User: The target is a GerMN domain-containing protein from Caudoviricetes: MIKLENTIKVFVPVTNNDGVKVDLNPEIKAALTVIGGATTYSARGNWVDDNKLYTDNINVIQFNTMDFNKDTTRVISDLVHSIFIKAEQLAVSVEINGVLYILESTEDIKELF

The starting antibody Fv is: VH: QVQLQQSGAELMKPGASVKISCKATGYTFTNYFMAWVKQRPGHGLEWIGEIDLAKGKTNYNEKFKGKATFTADTSSNTAYMQLSSLTSEDSAVYYCARVVATLYVFIYWGQGTTLTVSS VL: DIQMTQTTSSLSASLGDRVTISCRASQDIKYFVNWYQQKPDGTVKLLIYYASHLMSGVPSRFSGSGSGTDYSLTISNLEQEDIATYFCQQYWKKPITFGGGTKLEIK

Here is the predicted structure of the unmutated complex.
Amino acid sequence: MIKLENTIKVFVPVTNNDGVKVDLNPEIKAALTVIGGATTYSARGNWVDDNKLYTDNINVIQFNTMDFNKDTTRVISDLVHSIFIKAEQLAVSVEINGVLYILESTEDIKELF
Amino acid sequence: QVQLQQSGAELMKPGASVKISCKATGYTFTNYFMAWVKQRPGHGLEWIGEIDLAKGKTNYNEKFKGKATFTADTSSNTAYMQLSSLTSEDSAVYYCARVVATLYVFIYWGQGTTLTVSS
Amino acid sequence: DIQMTQTTSSLSASLGDRVTISCRASQDIKYFVNWYQQKPDGTVKLLIYYASHLMSGVPSRFSGSGSGTDYSLTISNLEQEDIATYFCQQYWKKPITFGGGTKLEIK
């Protein structure tokens, strides 16, 4: 029996804000090479800005890990950085062990782990 | 497809003002900021600042406060940069670039506008 | 302000060559560096972000590397279309700053 006590969920938009599909397969592959596996499921994100409802299609990538070693934190941080850049996002959400972090810049990635 | 089309080259005299336009197509104009960048030969590139296209809020590099003024017309999807009190130091190519606030990774650029200031 | 220095302003190389363009920051920028290509017609394209991550659609012969204050862009198997000026840009601290550029020519 293998016990993986940590859960990390990365919330990945399917498209950028212009509706163009976002290809993060290189970054996901790099993370899987270190972590060993993930479960991905589709979801719909909702938020309000300036009194207007926004909706987006997302993929939630769930990683389960034994610990937060430097290799694990590095590949997750790289994936989050690439979501900001490739999907041109104002914010990226990461959930760690049931706690949601809403990162508002690439600078916030430094504080995530 | 995202496209940023800038106005044509300008030849100006010292002391004058000039207004450079950047027309955006292929996306929702007000979802983004517009940044402006100066390119002088031998001096590299300089970030001038940016404008929030939804709210009109501007942020200038301290070096360009009083020199550059950003405006936008959301009905025509066009951003503007005005340069005042022109000197030979203002001779450069000027770019607009689409950004999401705080990322400073410039994926889409205009074609550039050459400004020549000569007496 | 963080100064970005590209000491080589112009570089000549042959088709098929491996070319390395260097960029030095005045302080540690923690991989927060982008590389841009400016074609002779003035068109600017993002090649690499976060020191080593290739933008979608950029040929794999482009690569980025480095750490701390020293970063580089490498072009393997140089092609005619790679005639351009290449510049680095840091986004570790405001104001963001660019290098002076390296003009690449094919001889």

Where does it sit?

Expert: It covers a mostly helical patch, including target D78, H81, F84, I85 and T106, and reaches loop residues D18, E88 and L90. Numbering runs sequentially along each chain. All structures and binding effects here are inferred by computation, not observed. Each step is compared with the template, the best design so far.

User: What happens with heavy R98Q, light Y50E and light Y91T?

Expert: They are predicted to weaken binding greatly. In the template, heavy R98 forms salt bridges with target D18 and E88, while both tyrosines lie against target H81, light Y91 also hydrogen-bonding to it. Charge and aromatic surface go together, and the variant cannot be placed reliably, so the cost cannot be divided.

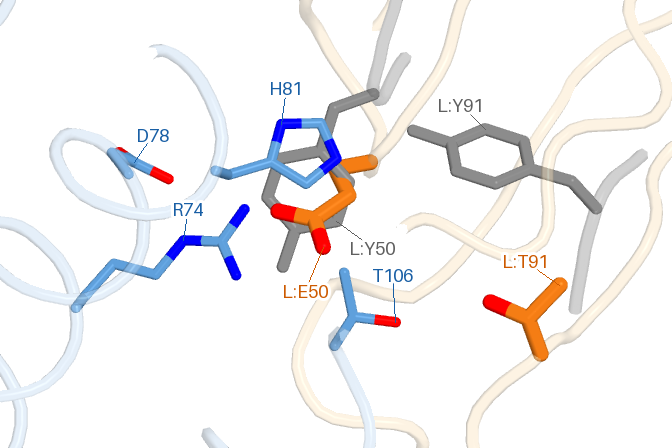
Light Y50E and Y91T near target D78, H81 and T106, with old side chains gray, new ones orange and target residues blue. Here and below, any dashes link polar atoms that lie close in one sampled model; the text goes by what most predictions agree on, which may be fewer bonds.

User: And heavy R98H with light Y49V and S56D?

Expert: Predicted binding weakens sharply, and the pose is uncertain. Histidine is shorter than arginine and mostly neutral, a poor substitute in salt bridges. Valine cannot reproduce the hydrogen bonds from framework residue light Y49 to target E27 and S82, and offers less surface to I85 and K86. Light S56 only grazes K86.

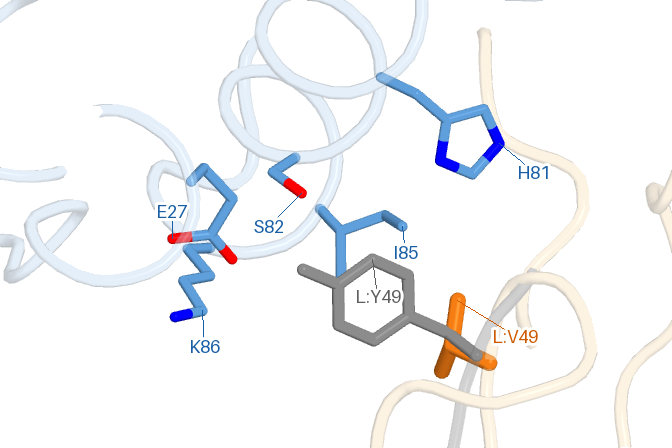
Light Y49V near target E27, S82, I85 and K86.

User: What about light H53K alone?

Expert: It is predicted to weaken binding. This CDR-L2 histidine rests against target D78, so a positive charge might seem suitable, but no dependable pose emerges. Perhaps a long, flexible side chain fits less well than a compact one.

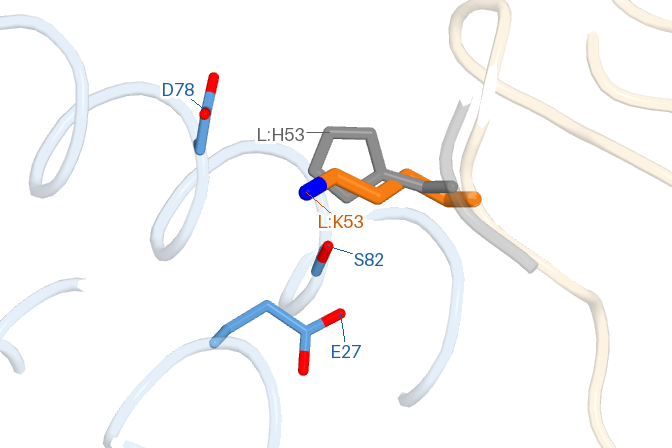
Light H53K near target E27, D78 and S82.

User: How does heavy T102S fare?

Expert: Predicted binding is essentially unchanged, so the template stays. The CDR-H3 threonine only brushes target E104 and S105, and serine makes no lasting contact. The methyl group seems to contribute little.

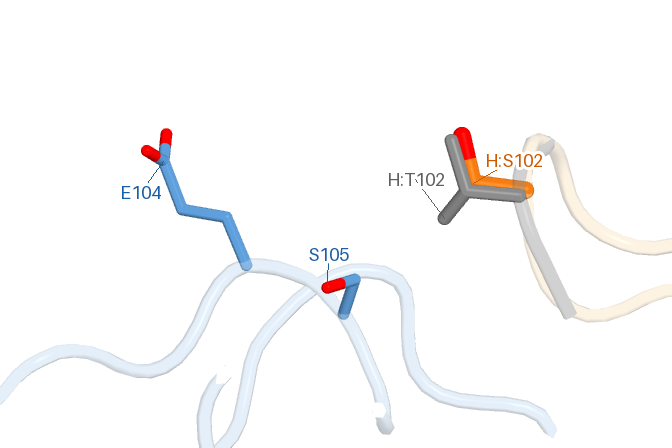
Heavy T102S beside target E104 and S105.

User: What follows from heavy K55D and L103A with light L54S?

Expert: The prediction is weaker binding, with no trustworthy pose. Heavy L103 leans on target F84 and E88, whereas heavy K55 has no steady contact and light L54 just skims K86. Losing the leucine's nonpolar bulk is a plausible cause, though it is not isolated.

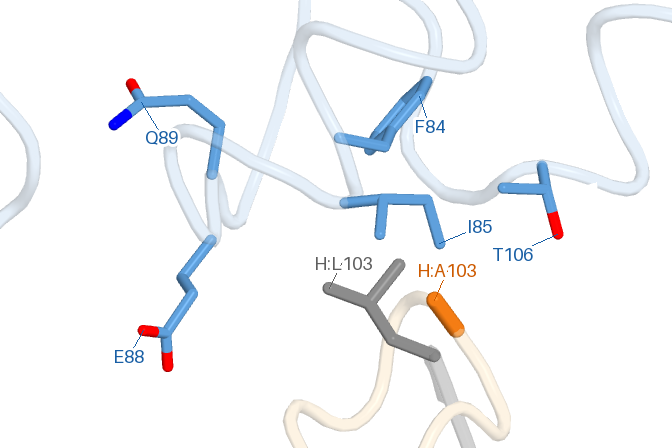
Heavy L103A near target F84, I85 and E88.

User: Suppose we take heavy V100I with light Y49F and Y91Q?

Expert: This set is predicted to weaken binding and leaves the placement unclear. Isoleucine enlarges a side chain already against target E88 and L90. Light F49 lacks the hydroxyl for bonding to E27 and S82, and light Q91 gives up the ring beside H81. Any of these could matter.

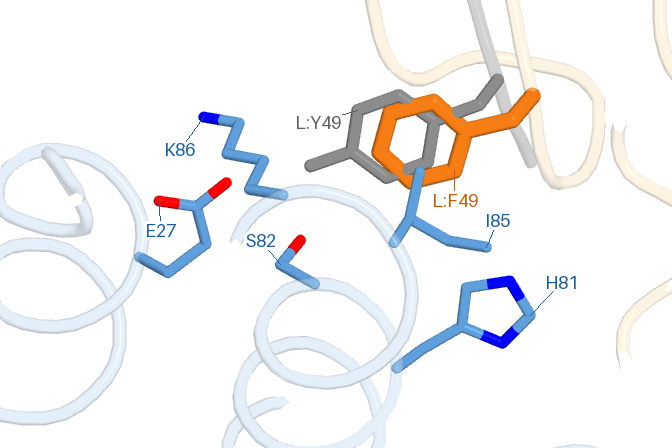
Light Y49F near target E27, S82 and I85.

User: And heavy R98S with light Y49L and Y50T?

Expert: Binding is predicted to weaken greatly. Serine cannot make the salt bridges to target D18 and E88, and the light chain loses rings that cover H81, S82, I85 and K86. Without a reliable pose, what the smaller residues do instead is unknown.

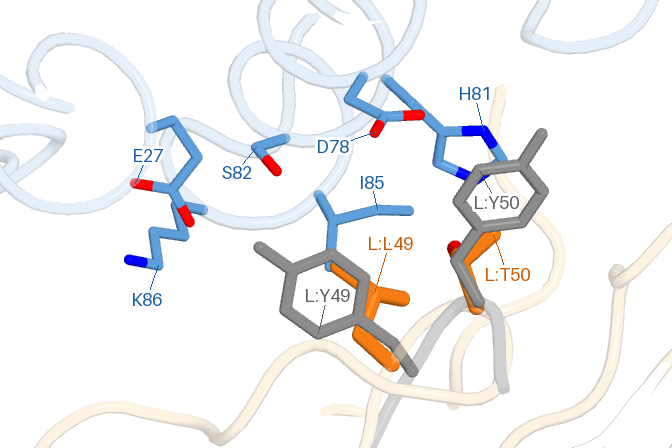
Light Y49L and Y50T, laid onto the template's pose, near target H81, S82 and I85.

User: What does heavy Y32W do?

Expert: It weakens predicted binding. The CDR-H1 tyrosine touches and hydrogen-bonds to target D18. Tryptophan is bulkier and holds its donor elsewhere, so it may fit this edge poorly, but the model settles on no pose to confirm that.

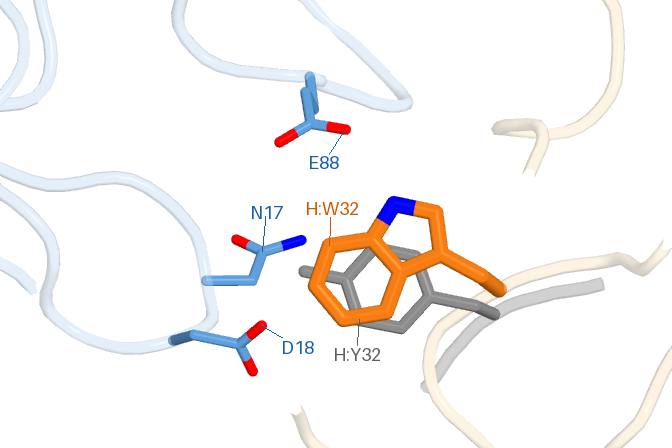
Heavy Y32W near target N17, D18 and E88.

User: How about heavy Y27F and V105F with light Y91H?

Expert: A large weakening is predicted, with an unresolved pose. Heavy Y27 hardly reaches target D18, but heavy V105 sits against I85, where phenylalanine could crowd the interface. Histidine at light 91 is shorter than tyrosine and may miss the hydrogen bond to target H81.

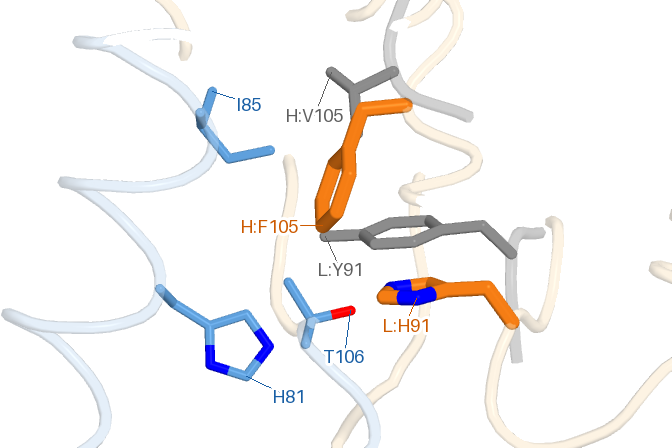
Heavy V105F and light Y91H near target H81, I85 and T106.

User: What is the effect of light F32E?

Expert: It leaves predicted binding about level and is not kept. The CDR-L1 phenylalanine lies against target H81 and T106, while glutamate instead forms a salt bridge with K110. The charge pair may roughly repay the lost ring contacts.

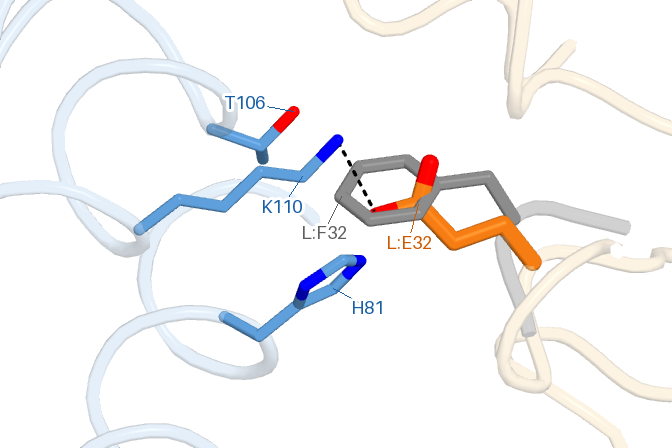
Light F32E near target H81, T106 and K110.

User: And heavy V100P?

Expert: It is predicted to strengthen binding greatly and becomes the template. Valine touches target E88 and L90, whereas proline has no steady contact in this model. Around it, the heavy T102 backbone gains a hydrogen bond to target T106, and heavy L103 and I107 meet I85, although heavy Y32 and R98 let go of D18. Proline restricts the backbone, so it probably shapes CDR-H3 to fit the helical patch.

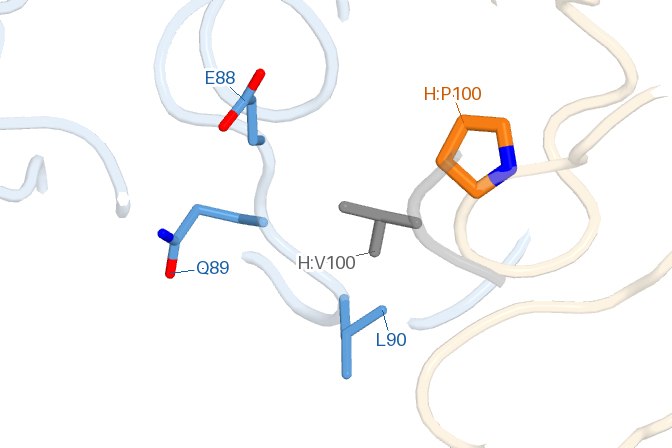
Heavy V100P near target E88, Q89 and L90.

User: What does light Y91F do on this template?

Expert: Predicted binding weakens drastically, and the pose becomes uncertain. This CDR-L3 tyrosine contacts target H81 and T106 and hydrogen-bonds to H81. Only the hydroxyl is removed, which suggests that this bond is an anchor and the ring alone is insufficient.

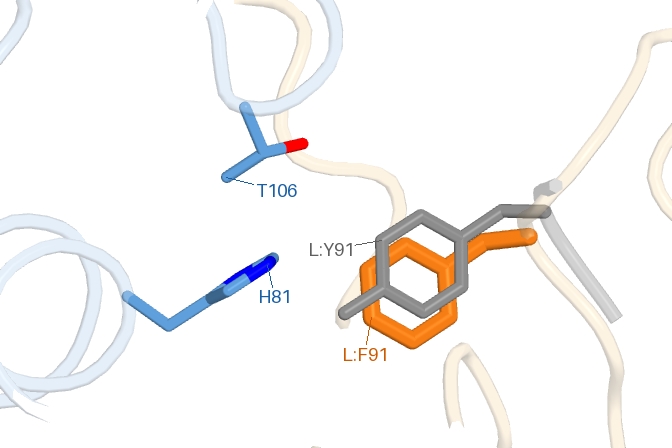
Light Y91F beside target H81 and T106.

User: What about heavy Y32N with light W92Y and K93T?

Expert: Together they are predicted to strengthen binding, and all enter the template. Heavy 32 is now peripheral with either side chain. Light Y92 keeps tryptophan's contact and backbone hydrogen bond with target K110, and light T93 removes a positive charge near that lysine, possibly easing repulsion. Elsewhere, light Y49 gains contact with target H81, and light H53 hydrogen-bonds to D78. No single replacement can be credited.

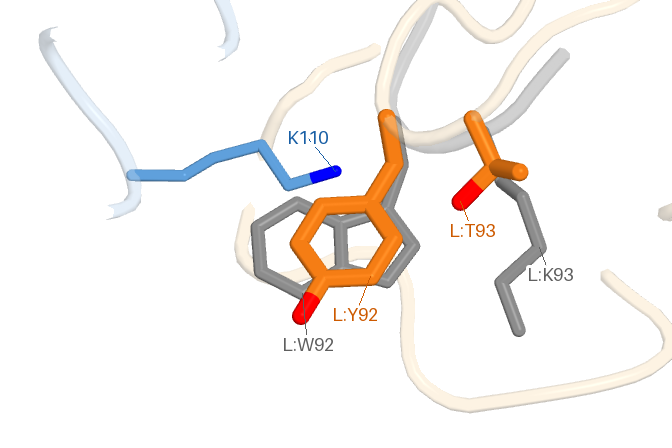
Light W92Y and K93T beside target K110.

User: And heavy L103A and Y108W with light F32W?

Expert: These are predicted to weaken binding. Heavy L103 spans target H81, F84 and T106, while alanine touches only I85. Heavy W108 loses a faint contact with E88, and light W32 adds E107 to the phenylalanine's contacts. Neighboring contacts shift both ways. The shortened leucine is again a suspect, though again not alone.

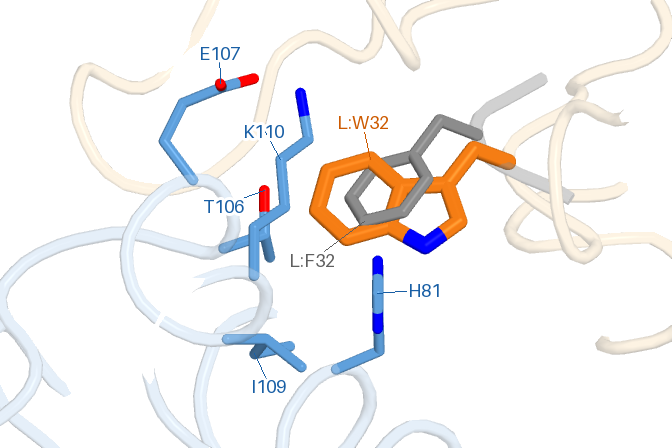
Light F32W near target H81, T106, E107, I109 and K110.

User: How do heavy A101G, light F32V and light Y92G fare?

Expert: The models predict much weaker binding. Heavy 101 loses its fit against target F84 and L90. Light V32 retains T106 but not H81, I109 or K110, and light G92 keeps only the backbone hydrogen bond to K110. Heavy P100 gains contact with F84, but the lost surface, and perhaps glycine's flexibility, seem to outweigh it.

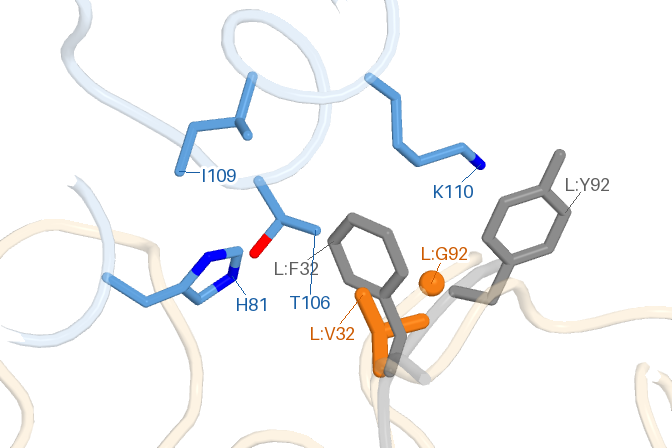
Light F32V and Y92G near target H81, T106, I109 and K110.

User: What about heavy N32Q and P100I with light Y49D?

Expert: They are predicted to weaken binding severely, with no credible pose. Heavy N32 only skims target L90, but isoleucine removes the proline's backbone constraint. Aspartate puts a negative charge near target E27, in place of a ring that touches H81 and I85 and hydrogen-bonds to S82.

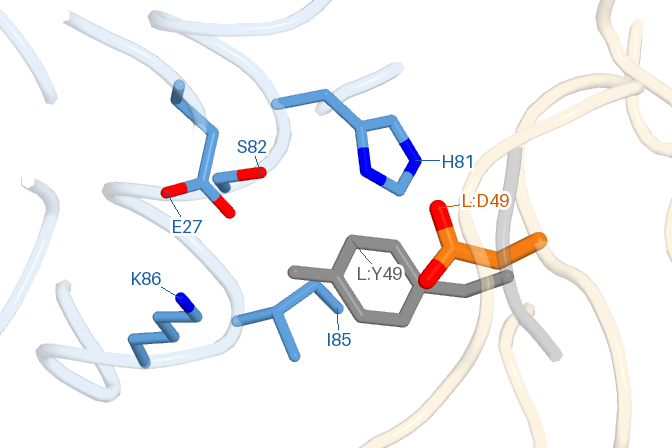
Light Y49D near target E27, H81, S82 and I85.

User: And heavy Y108F with light Y31R and Y49Q?

Expert: Little change in binding is predicted, so the template stands. Heavy 108 loses its slight touch on target E88, and light 31 leaves R74 to graze D78. Light Q49 keeps only I85. The pose shifts, with light Y50 bonding to D78 and heavy T102 meeting F84 and L90, which may offset the losses.

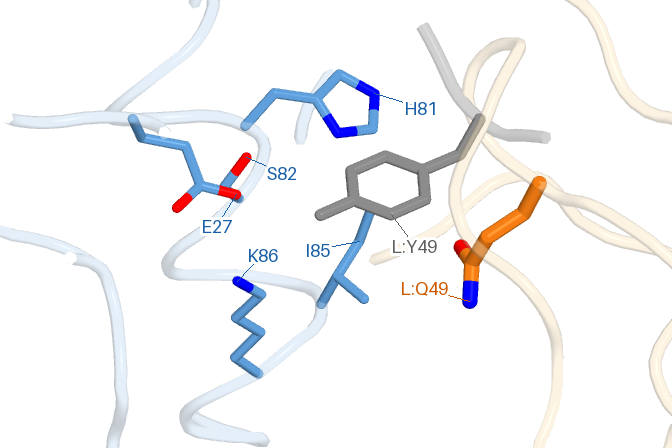
Light Y49Q near target H81, S82 and I85.

User: What happens with heavy L53I and T102S plus light H53N?

Expert: The combination is predicted to strengthen binding and becomes the template. Heavy 53 stays off the target. Heavy S102 preserves the contact with target S105 and a backbone hydrogen bond to T106, and compact light N53 still hydrogen-bonds to D78. Heavy Y104 gains contact with T106, and light Y50 with R74. Heavy T102S alone was neutral on the starting design, and the contacts do not reveal which replacement helps here.

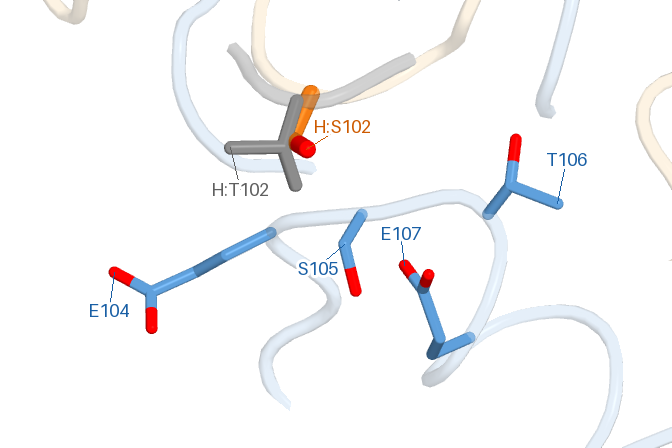
Heavy T102S near target E104, S105, T106 and E107.

User: Which design is best overall?

Expert: This last template, which is predicted to bind far more strongly than the start, with a confidently modelled interface. It carries heavy Y32N, L53I, V100P and T102S, and light H53N, W92Y and K93T: VH: QVQLQQSGAELMKPGASVKISCKATGYTFTNNFMAWVKQRPGHGLEWIGEIDIAKGKTNYNEKFKGKATFTADTSSNTAYMQLSSLTSEDSAVYYCARVPASLYVFIYWGQGTTLTVSS VL: DIQMTQTTSSLSASLGDRVTISCRASQDIKYFVNWYQQKPDGTVKLLIYYASNLMSGVPSRFSGSGSGTDYSLTISNLEQEDIATYFCQQYYTKPITFGGGTKLEIK

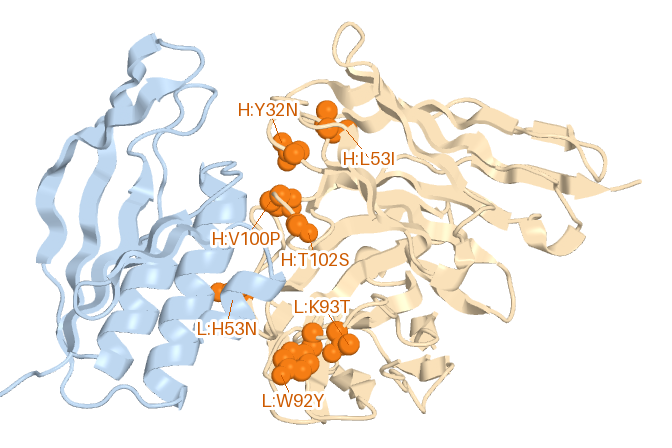
The final complex, with the target pale blue, the binder pale orange and side chains that differ from the start as orange spheres.

User: So what does this target want from a binder?

Expert: The predictions favor proline at heavy 100, apparently shaping CDR-H3 so that heavy A101, L103 and I107 cover the nonpolar patch of target F84, I85 and L90, while the loop's backbone bonds to T106. Heavy R98 supplies a positive partner for E88.

On the light chain, they favor tyrosine at 91, with its hydroxyl bonding to target H81, and tyrosines at 49 and 50 along the same helix, although glutamine at 49 is tolerated in one shifted pose. A compact polar residue at light 53 suits D78. Aromatics at light 32 and 92 cover K110, and glutamate at 32 is an even trade on the starting design.

The clearest things to avoid, each predicted to weaken binding alone, are phenylalanine at light 91, lysine at light 53 and, on the starting design, tryptophan at heavy 32. Replacing heavy R98, or trimming heavy L103 or the aromatics beside K110 to small residues, also looks unfavorable, though that evidence comes only from combined replacements.